Q: The target is a DUF4325 domain-containing protein from Burkholderiales: MSQTVIDFGKLEGPVFTGRPRGEQLRTKLGVDALDESDQVVEVKIPDTTYSVSSSFVLGLFGKSVVHAGSKQAFYEKFHFQTSQLFRDVVDTCVTRALQNKTLFDH

The starting binder is a nanobody: QVQLQESGGGLVQAGGSLRVSCAASGRSVDDYAIAWFRQAPGKEREFLAAMKMAILEHYGDSVRGRFTISRDYAKNSVDLQLDGLRPEDTAVYYCAALPELNMRNFELAADYWGQGTQVTVSS

Predicted structure:
């Protein structure tokens, strides 16, 4: 079985905020291709990460949430290895994305 | 256009380790997904691992847990650490640059190839 990992610990800087930054990272990583694949994706947000905002997560993964179609399907595809604090941030993103899918029409 | 050059191959005893490097010139390796493959004589080329932007890593089934892909910014390279080497790991190791990550077929998506580096594992 193949393994796909996105490791925030390898990114420069401990602070990840802003929807445009999330969208830029999404494009650079090719997350659209991951959404289309059969791969389960491990997302590591290590203890050394100081801050990740829901707007950043929305930019990075919001379209993936809409593509998955439900909270359950999204988390079955993307496995977050992170603290409860950052998990709550991701949950906020997931809720926002599912409530207003027009945020991602472009 | 990127030009890729592998290095770090050689002869090693079973159980040993080597680090192979895929250095780029012309462009940053971060502009591409960089994938490592190997090909033993008489065998099809085999996908090993791929990396995008130092943070996205993907490993093939046969090498998960033994090989580790990493980014070296000083060398503008993507390296593959080969641990726990066995005689069946003997092959020419190639790197390739993919303009987009293609999870369905890494080899077909590759636009640029290095010349390869020989890894030989003795028993």
């Amino acid at each position: 079985m193949s393994q796909t990992v996105i490791d925030f610990g390898k990114l420069e800087g401990p602070v990840f905020t802003g929807r445009p930054r999330g969208e830029q990272l999404r494009t650079k990583l090719g997350v659209d291709a991951l959404d289309e694949s059969d791969q389960v994706v491990e997302v590591k947000i290590p203890d050394t990460t100081y801050s990740v905002s829901s707007s950043f997560v929305l930019g990075l993964f919001g379209k993936s949430v809409v593509h998955a179609g439900s909270k359950q399907a999204f988390y079955e595809k993307f496995h977050f290895q992170t603290s409860q604090l950052f998990r709550d941030v991701v949950d906020t993103c997931v809720t926002r994305a599912l409530q207003n899918k027009t945020l991602f029409d472009h | 256009q990127v030009q890729l050059q592998e290095s770090g191959g050689g002869l090693v005893q079973a159980g040993g380790s080597l680090r192979v490097s895929c250095a780029a010139s012309g462009r940053s390796v971060d502009d591409y997904a960089i994938a490592w493959f190997r090909q033993a004589p008489g065998k099809e080329r085999e996908f090993l691992a791929a990396m995008k932007m130092a943070i996205l890593e993907h490993y093939g089934d046969s090498v998960r847990g033994r090989f580790t892909i990493s980014r070296d910014y000083a060398k503008n390279s993507v390296d593959l650490q080969l641990d726990g080497l066995r005689p069946e790991d003997t092959a020419v190791y190639y790197c390739a640059a993919l303009p987009e990550l293609n999870m369905r077929n890494f080899e077909l998506a590759a636009d640029y190839w290095g010349q390869g580096t020989q890894v030989t594992v003795s028993s």

Where do they meet?

A: Mostly along the binder's CDR2, whose backbone pairs with the target's first strand at Gln3, Val5 and Asp7. CDR2 and CDR3 side chains also reach the target's helical Lys10, Lys28, Leu29 and Leu34. Numbering is sequential along each chain, with no antibody scheme; here, residues up to 40 are the target's and higher ones the binder's. All structures and outcomes are computed, not measured.

Q: Binder His58 hydrogen-bonds to target Thr4 and the Gln3 backbone, and rests against Gln39. Is H58I an upgrade over the start?

A: Yes, a large predicted upgrade, and it becomes the running best. Ile58 gives up those bonds and packs against Thr4, while Tyr59 settles onto Gln3 and Leu56 eases away from Thr4 and Leu29. Nonpolar contact with the threonine may suit this spot better than hydrogen bonding.

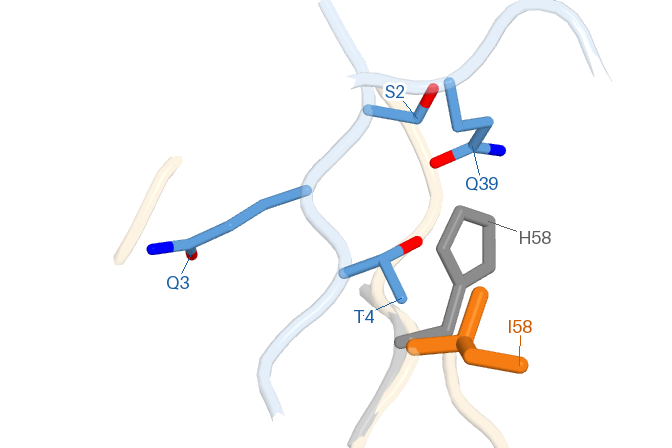
H58I beside target Gln3, Thr4 and Gln39, with the old side chain gray, the new one orange and target residues blue. These views use one predicted model apiece and draw its polar contacts as dashes; the text goes by what most predictions agree on, which may be fewer bonds.

Q: Glu57 pairs with the Val5 backbone and forms a salt bridge to Lys10, though it lies near the like-charged Asp7. Ile58 touches Thr4. Does E57S+I58D cost us anything?

A: Yes, much of the predicted binding is lost. The mutant has no reliable placement. A charge replacing the nonpolar contact at Thr4 is a plausible cause, but the edits are not separated.

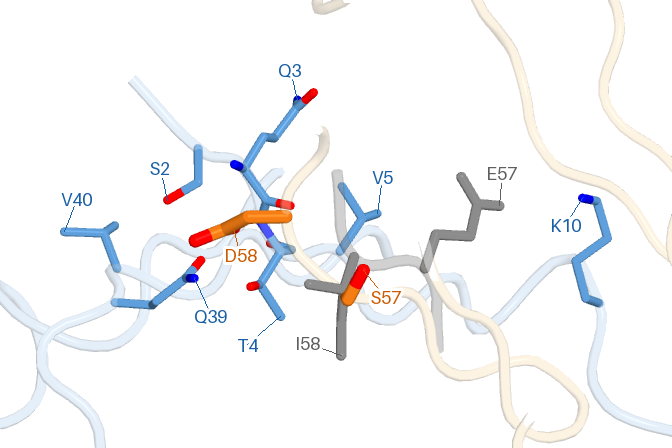
E57S+I58D laid onto the earlier design's pose, near target Thr4, Val5 and Lys10.

Q: Leu56 only grazes Thr4, Val5, Ile6, Leu29 and Leu34. Does L56Y disrupt association?

A: Yes, predicted association is badly disrupted, and no dependable complex emerges. Despite its light contacts, leucine may occupy a mostly nonpolar recess too tight for tyrosine.

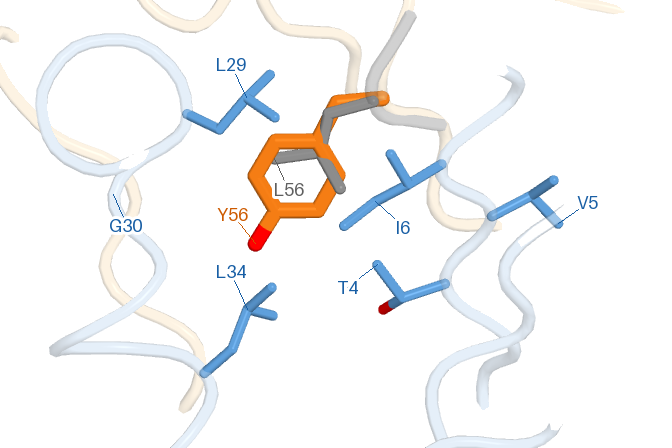
L56Y among target Ile6, Leu29 and Leu34.

Q: Met103, in CDR3, lies against Ala33, Leu34, Ser37 and Gln39, and Glu57 bridges to Lys10. Judge E57S+M103N: does binding drop?

A: Yes, it drops steeply in the prediction. Ser57 keeps the backbone bond but not the salt bridge, Asn103 retains only Ser37 and Gln39, and Tyr59 stops packing against Gln3. Losing methionine's cover of nonpolar Ala33 and Leu34 may matter, though either edit could contribute.

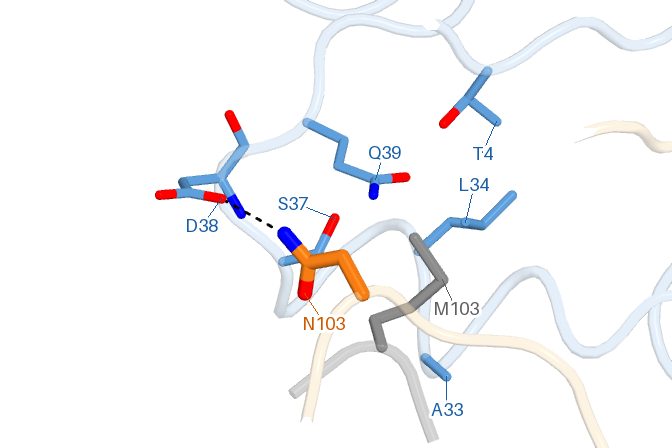
M103N near target Ala33, Leu34, Ser37 and Gln39.

Q: Ile55 pairs with the Asp7 backbone and touches Lys10, Leu11, Leu25 and Leu29. Glu57 meets Val5 and Lys10, and Tyr59 pairs with and leans on Gln3. Tell me plainly whether I55F+E57D+Y59G helps or harms.

A: It harms predicted binding severely, leaving the binder's position uncertain. Phenylalanine might crowd the leucines, and flexible glycine might loosen the strand pairing.

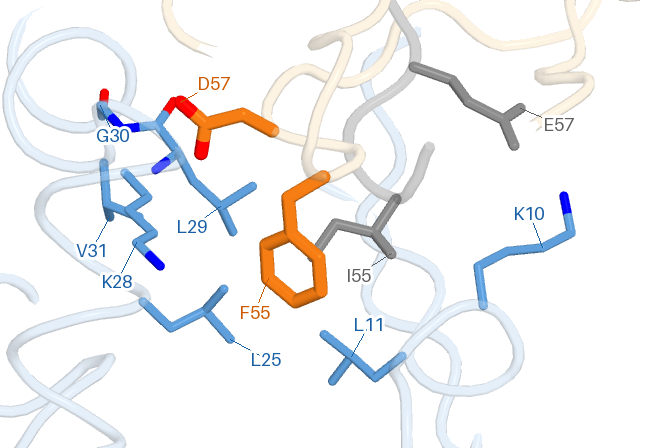
I55F+E57D overlaid on the earlier pose, near target Lys10, Leu11, Leu25 and Leu29.

Q: Ile55 sits against the target's leucines, Leu56 near Ile6, and CDR3's Leu101 brushes Leu29, Gly30, Ala33 and Leu34. Does I55L+L56Q+L101V render the binder less effective?

A: Yes, it is predicted to be far less effective. There are no trustworthy contacts to explain why, although polar glutamine may be a poor match for the surroundings of position 56.

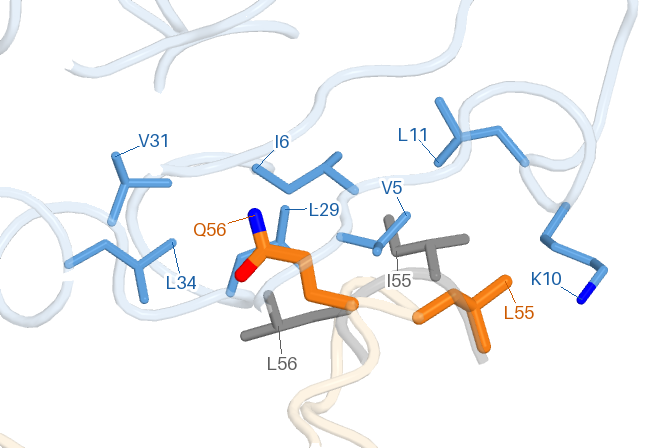
I55L+L56Q overlaid on the earlier pose, near target Ile6, Leu11 and Leu29.

Q: Along the target strand, Leu56 skims Ile6, Ile58 touches Thr4 and Tyr59 meets Gln3. Is L56F+I58V+Y59F an upgrade over the running best?

A: No, it is a large predicted downgrade, with no clear bound arrangement. A ring at 56 is suspect after L56Y, but the other edits cannot be judged separately.

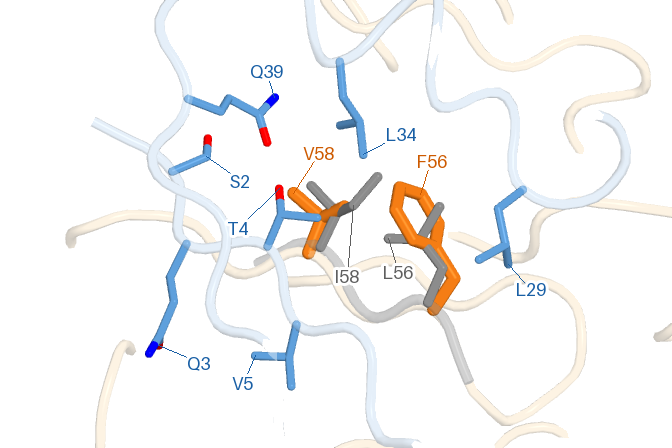
L56F+I58V near target Thr4, Leu29 and Leu34.

Q: Ile55 covers Leu11, Leu25 and Leu29, and Leu56 lightly meets Ile6 and Leu34. Does I55A+L56E cost any binding?

A: Yes, the predicted loss is large, and the mutant cannot be placed reliably. Alanine probably leaves the leucines uncovered, while glutamate would bring a charge into greasy surroundings.

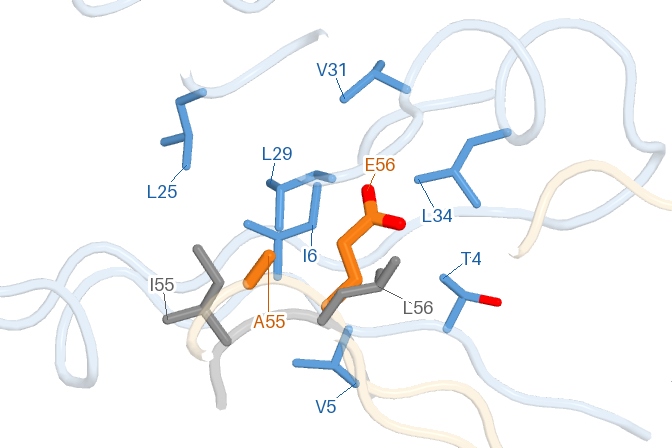
I55A+L56E overlaid on the earlier pose, near target Ile6, Leu25, Leu29 and Leu34.

Q: Ile58 rests on Thr4. Does I58N disrupt association?

A: Yes, modelled association is strongly disrupted, with no convincing complex. Asparagine is close to isoleucine in size but polar, which supports the inference that this position prefers nonpolar packing.

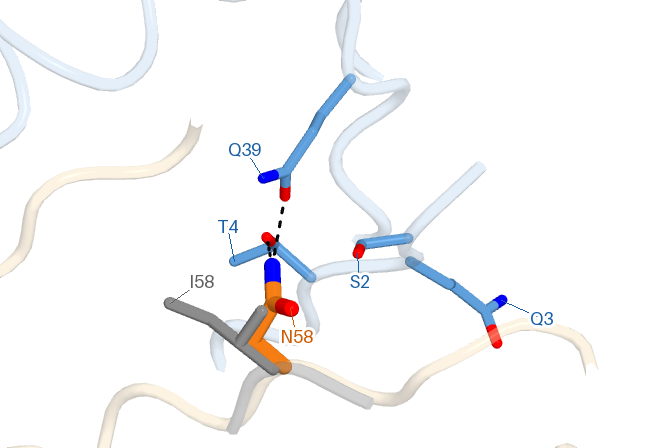
I58N beside target Gln3, Thr4 and Gln39.

Q: Ile55 touches Lys10 and the leucine patch, and Glu57 sits between attractive Lys10 and repulsive Asp7. Judge I55V+E57N: does binding drop?

A: No, predicted binding climbs, and this becomes the running best. Both backbone bonds survive. Val55 keeps Lys10, Leu11 and Leu29 but loses Leu25, and Asn57 sheds both the salt bridge and the repulsion. Ala54 now touches Lys10, and Arg64 packs against Gln3 while Tyr59 no longer does. Removing the charge near Asp7 may outweigh the lost bridge, though neither edit can be credited alone.

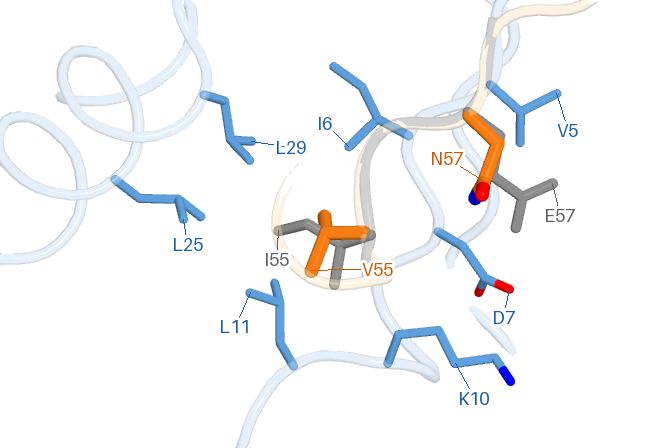
I55V+E57N near target Val5, Asp7, Lys10, Leu11 and Leu29.

Q: Tyr59 now just pairs with the Gln3 backbone, and CDR3's Pro99 and Glu100 make no lasting target contact. Does Y59F+P99E+E100R help or harm?

A: It helps predicted binding, and all three edits join the running best. Phe59 forms backbone bonds with both Ser2 and Gln3 and packs against Gln3, while Glu99 and Arg100 still make no consistent contact. Extended strand pairing may explain the gain, but an indirect effect through CDR3 is also possible.

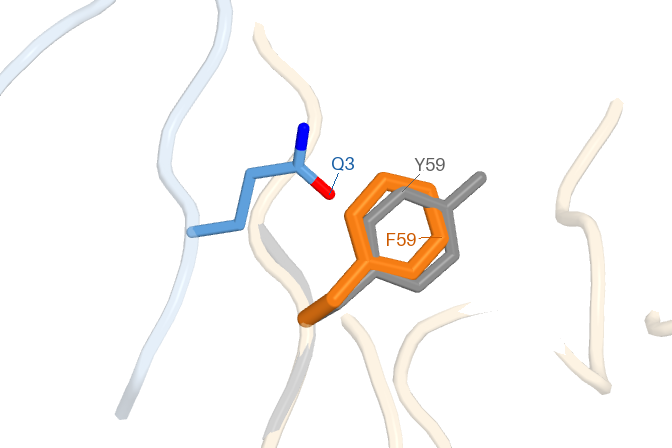
Y59F beside target Gln3.

Q: Met53 leans on Lys28, and Met103 now touches Met1, Ala33, Leu34 and Ser37. Does M53F+M103Q make the binder less effective?

A: Yes, far less effective in the prediction, with no settled placement. Flexible, nonpolar methionine may fit these surfaces in ways a rigid ring or polar amide cannot.

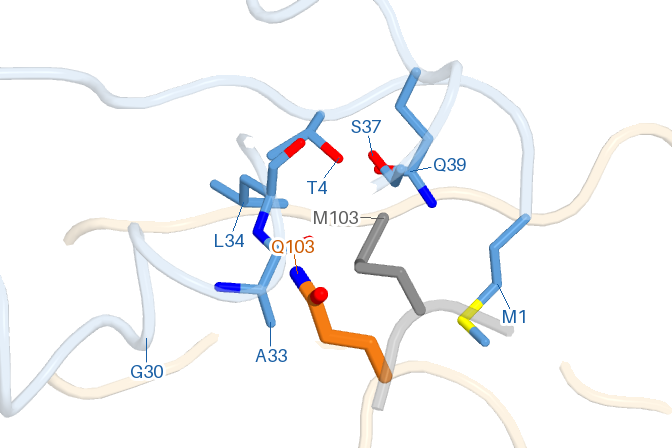
M103Q near target Met1, Ala33, Leu34 and Ser37.

Q: Met53 contacts Lys28, Leu56 grazes Ile6 and Leu29, and Leu101 now packs against Ala33. Is M53Q+L56I+L101Q an upgrade?

A: No, a large computed downgrade, and the bound geometry is unresolved. The glutamines may weaken nonpolar contacts, or isoleucine's branching may fit poorly at 56.

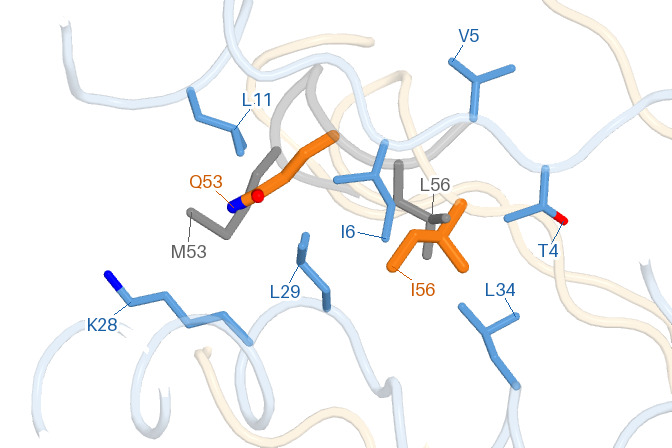
M53Q+L56I near target Ile6, Lys28 and Leu29.

Q: Ala54 touches Lys10, and Leu56 sits lightly between the target's strand and its Leu29 and Leu34. Does A54E+L56W cost us anything?

A: Yes, predicted binding falls sharply, and no credible complex remains. Glutamate could in principle attract Lys10, so tryptophan's bulk seems the likelier problem, though this pair cannot establish that.

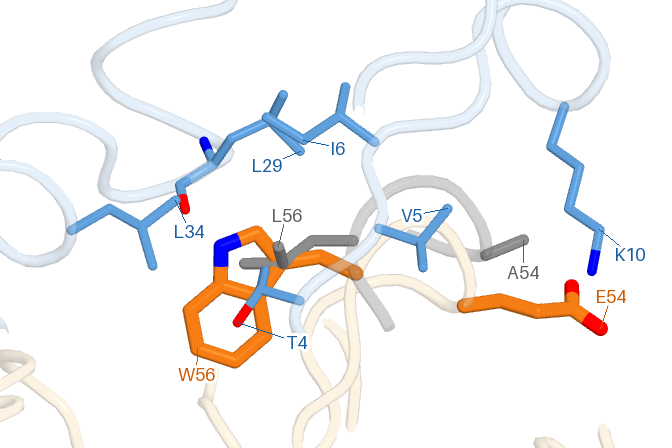
A54E+L56W near target Ile6, Lys10, Leu29 and Leu34.

Q: Leu101 rests against Ala33. Does L101Y disrupt association?

A: Yes, predicted association suffers greatly. Tyr101 gains a hydrogen bond to the Leu29 backbone, but neither it nor Met103 now packs against Ala33. The new bond apparently does not repay the lost nonpolar contact.

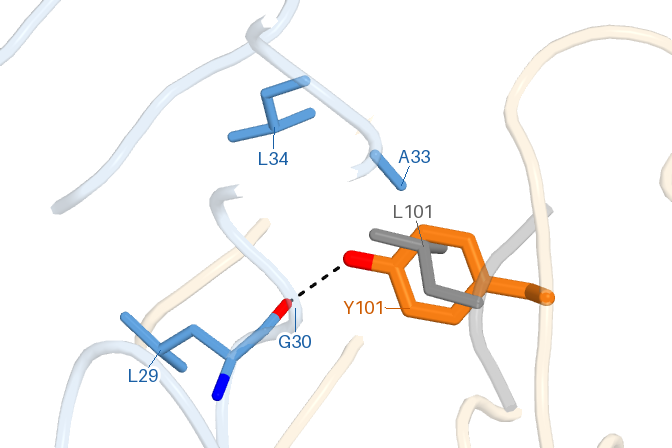
L101Y near target Leu29, Gly30, Ala33 and Leu34.

Q: Lys52 lies against Leu29, and Met53 against Lys28. Judge K52A+M53L: does binding drop?

A: Yes, modelled binding drops a long way, and the placement becomes uncertain. Long, flexible side chains may be needed to reach this helix, but the blame cannot be divided between the edits.

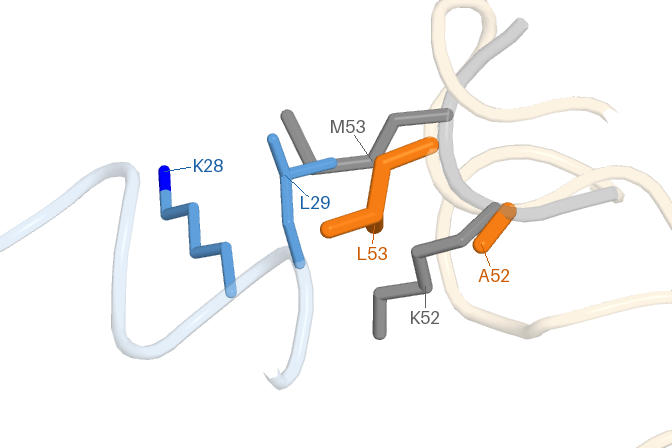
K52A+M53L beside target Lys28 and Leu29.

Q: Leu56 has only glancing contacts, including Ile6, Leu29 and Leu34. Tell me plainly whether L56W alone helps or harms.

A: It harms predicted binding greatly, again without a reliable complex. Tryptophan is therefore damaging even without A54E, which fits the idea of limited room at 56.

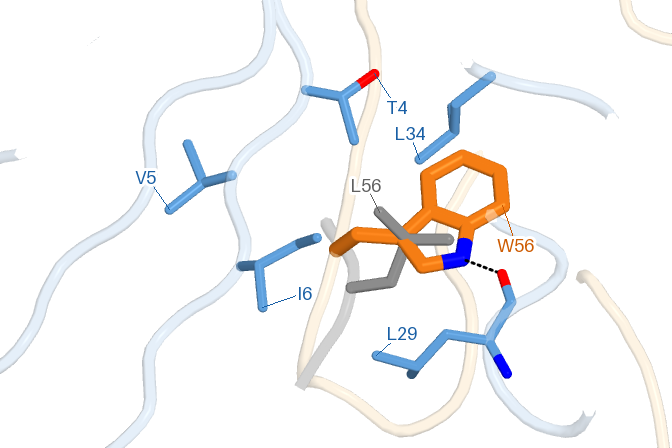
L56W among target Thr4, Ile6, Leu29 and Leu34.

Q: Val55 pairs with Asp7 and touches Lys10, Leu11 and Leu29. Phe59 pairs with Ser2 and Gln3, and Leu101 meets Ala33. Does V55I+F59L+L101Q render the binder less effective?

A: Yes, it is expected to be much less effective, and its contacts cannot be assigned. Earlier designs dock with Ile55, so the other two edits look more suspect.

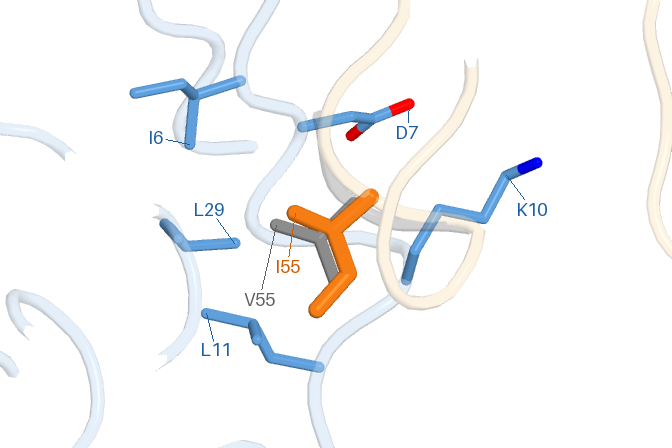
V55I near target Asp7, Lys10, Leu11 and Leu29.

Q: Phe59 packs against Gln3, and Leu101 against Ala33. Is F59L+L101Q an upgrade over the running best?

A: No, it is a large predicted downgrade with no well-defined complex, so the loss does not require V55I. Removing the ring at 59, adding polarity beside Ala33, or both could be responsible.

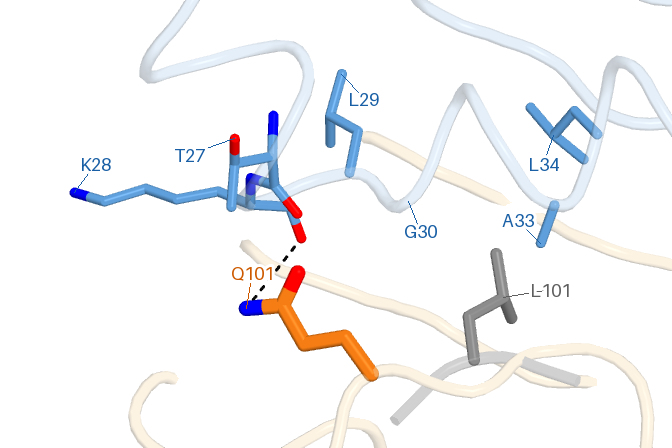
L101Q near target Leu29, Gly30, Ala33 and Leu34.

Q: Which design ranks highest overall?

A: The one carrying I55V+E57N+H58I+Y59F+P99E+E100R. It is predicted to bind far better than the start, with a confidently modelled interface.

Its sequence is: QVQLQESGGGLVQAGGSLRVSCAASGRSVDDYAIAWFRQAPGKEREFLAAMKMAVLNIFGDSVRGRFTISRDYAKNSVDLQLDGLRPEDTAVYYCAALERLNMRNFELAADYWGQGTQVTVSS

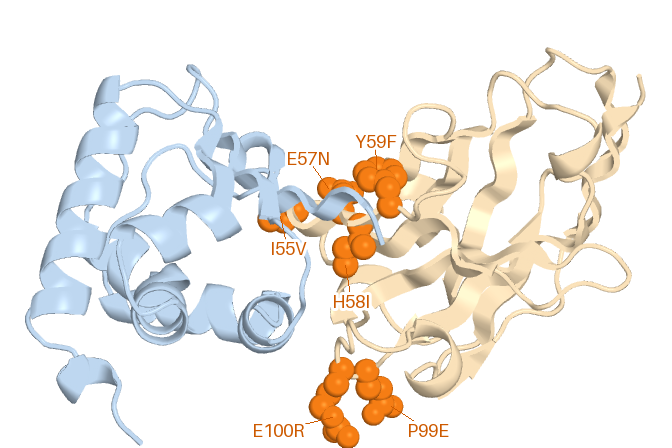
The whole final complex, with the target pale blue, the binder pale orange and side chains that differ from the start as orange spheres.

Q: What does this target want from a binder?

A: The predictions favor a CDR2 that pairs with the target's first strand, through backbone bonds from binder 55 to Asp7, 57 to Val5, and 59 to Ser2 and Gln3. The clearest gain is from nonpolar isoleucine at 58, against Thr4. Compact, nonpolar valine at 55, neutral asparagine at 57 and aromatic phenylalanine at 59 are also favored, though each only as part of a combination. The salt bridge to Lys10 appears dispensable.

On the helices, the favored design keeps long side chains at 52 and 53 against Leu29 and Lys28, and nonpolar Leu101 and Met103 over Ala33. Binder Phe47, Ile58, Asp61, Met103 and Phe106 gather around target Met1.

The predictions also favor keeping Leu56, however light its contacts look: tyrosine and tryptophan each fare far worse alone, as does every combination that replaces it. They likewise argue against polar residues at 58 and tyrosine at 101 and, less certainly because other edits accompany them, against amide side chains at 53, 101 and 103.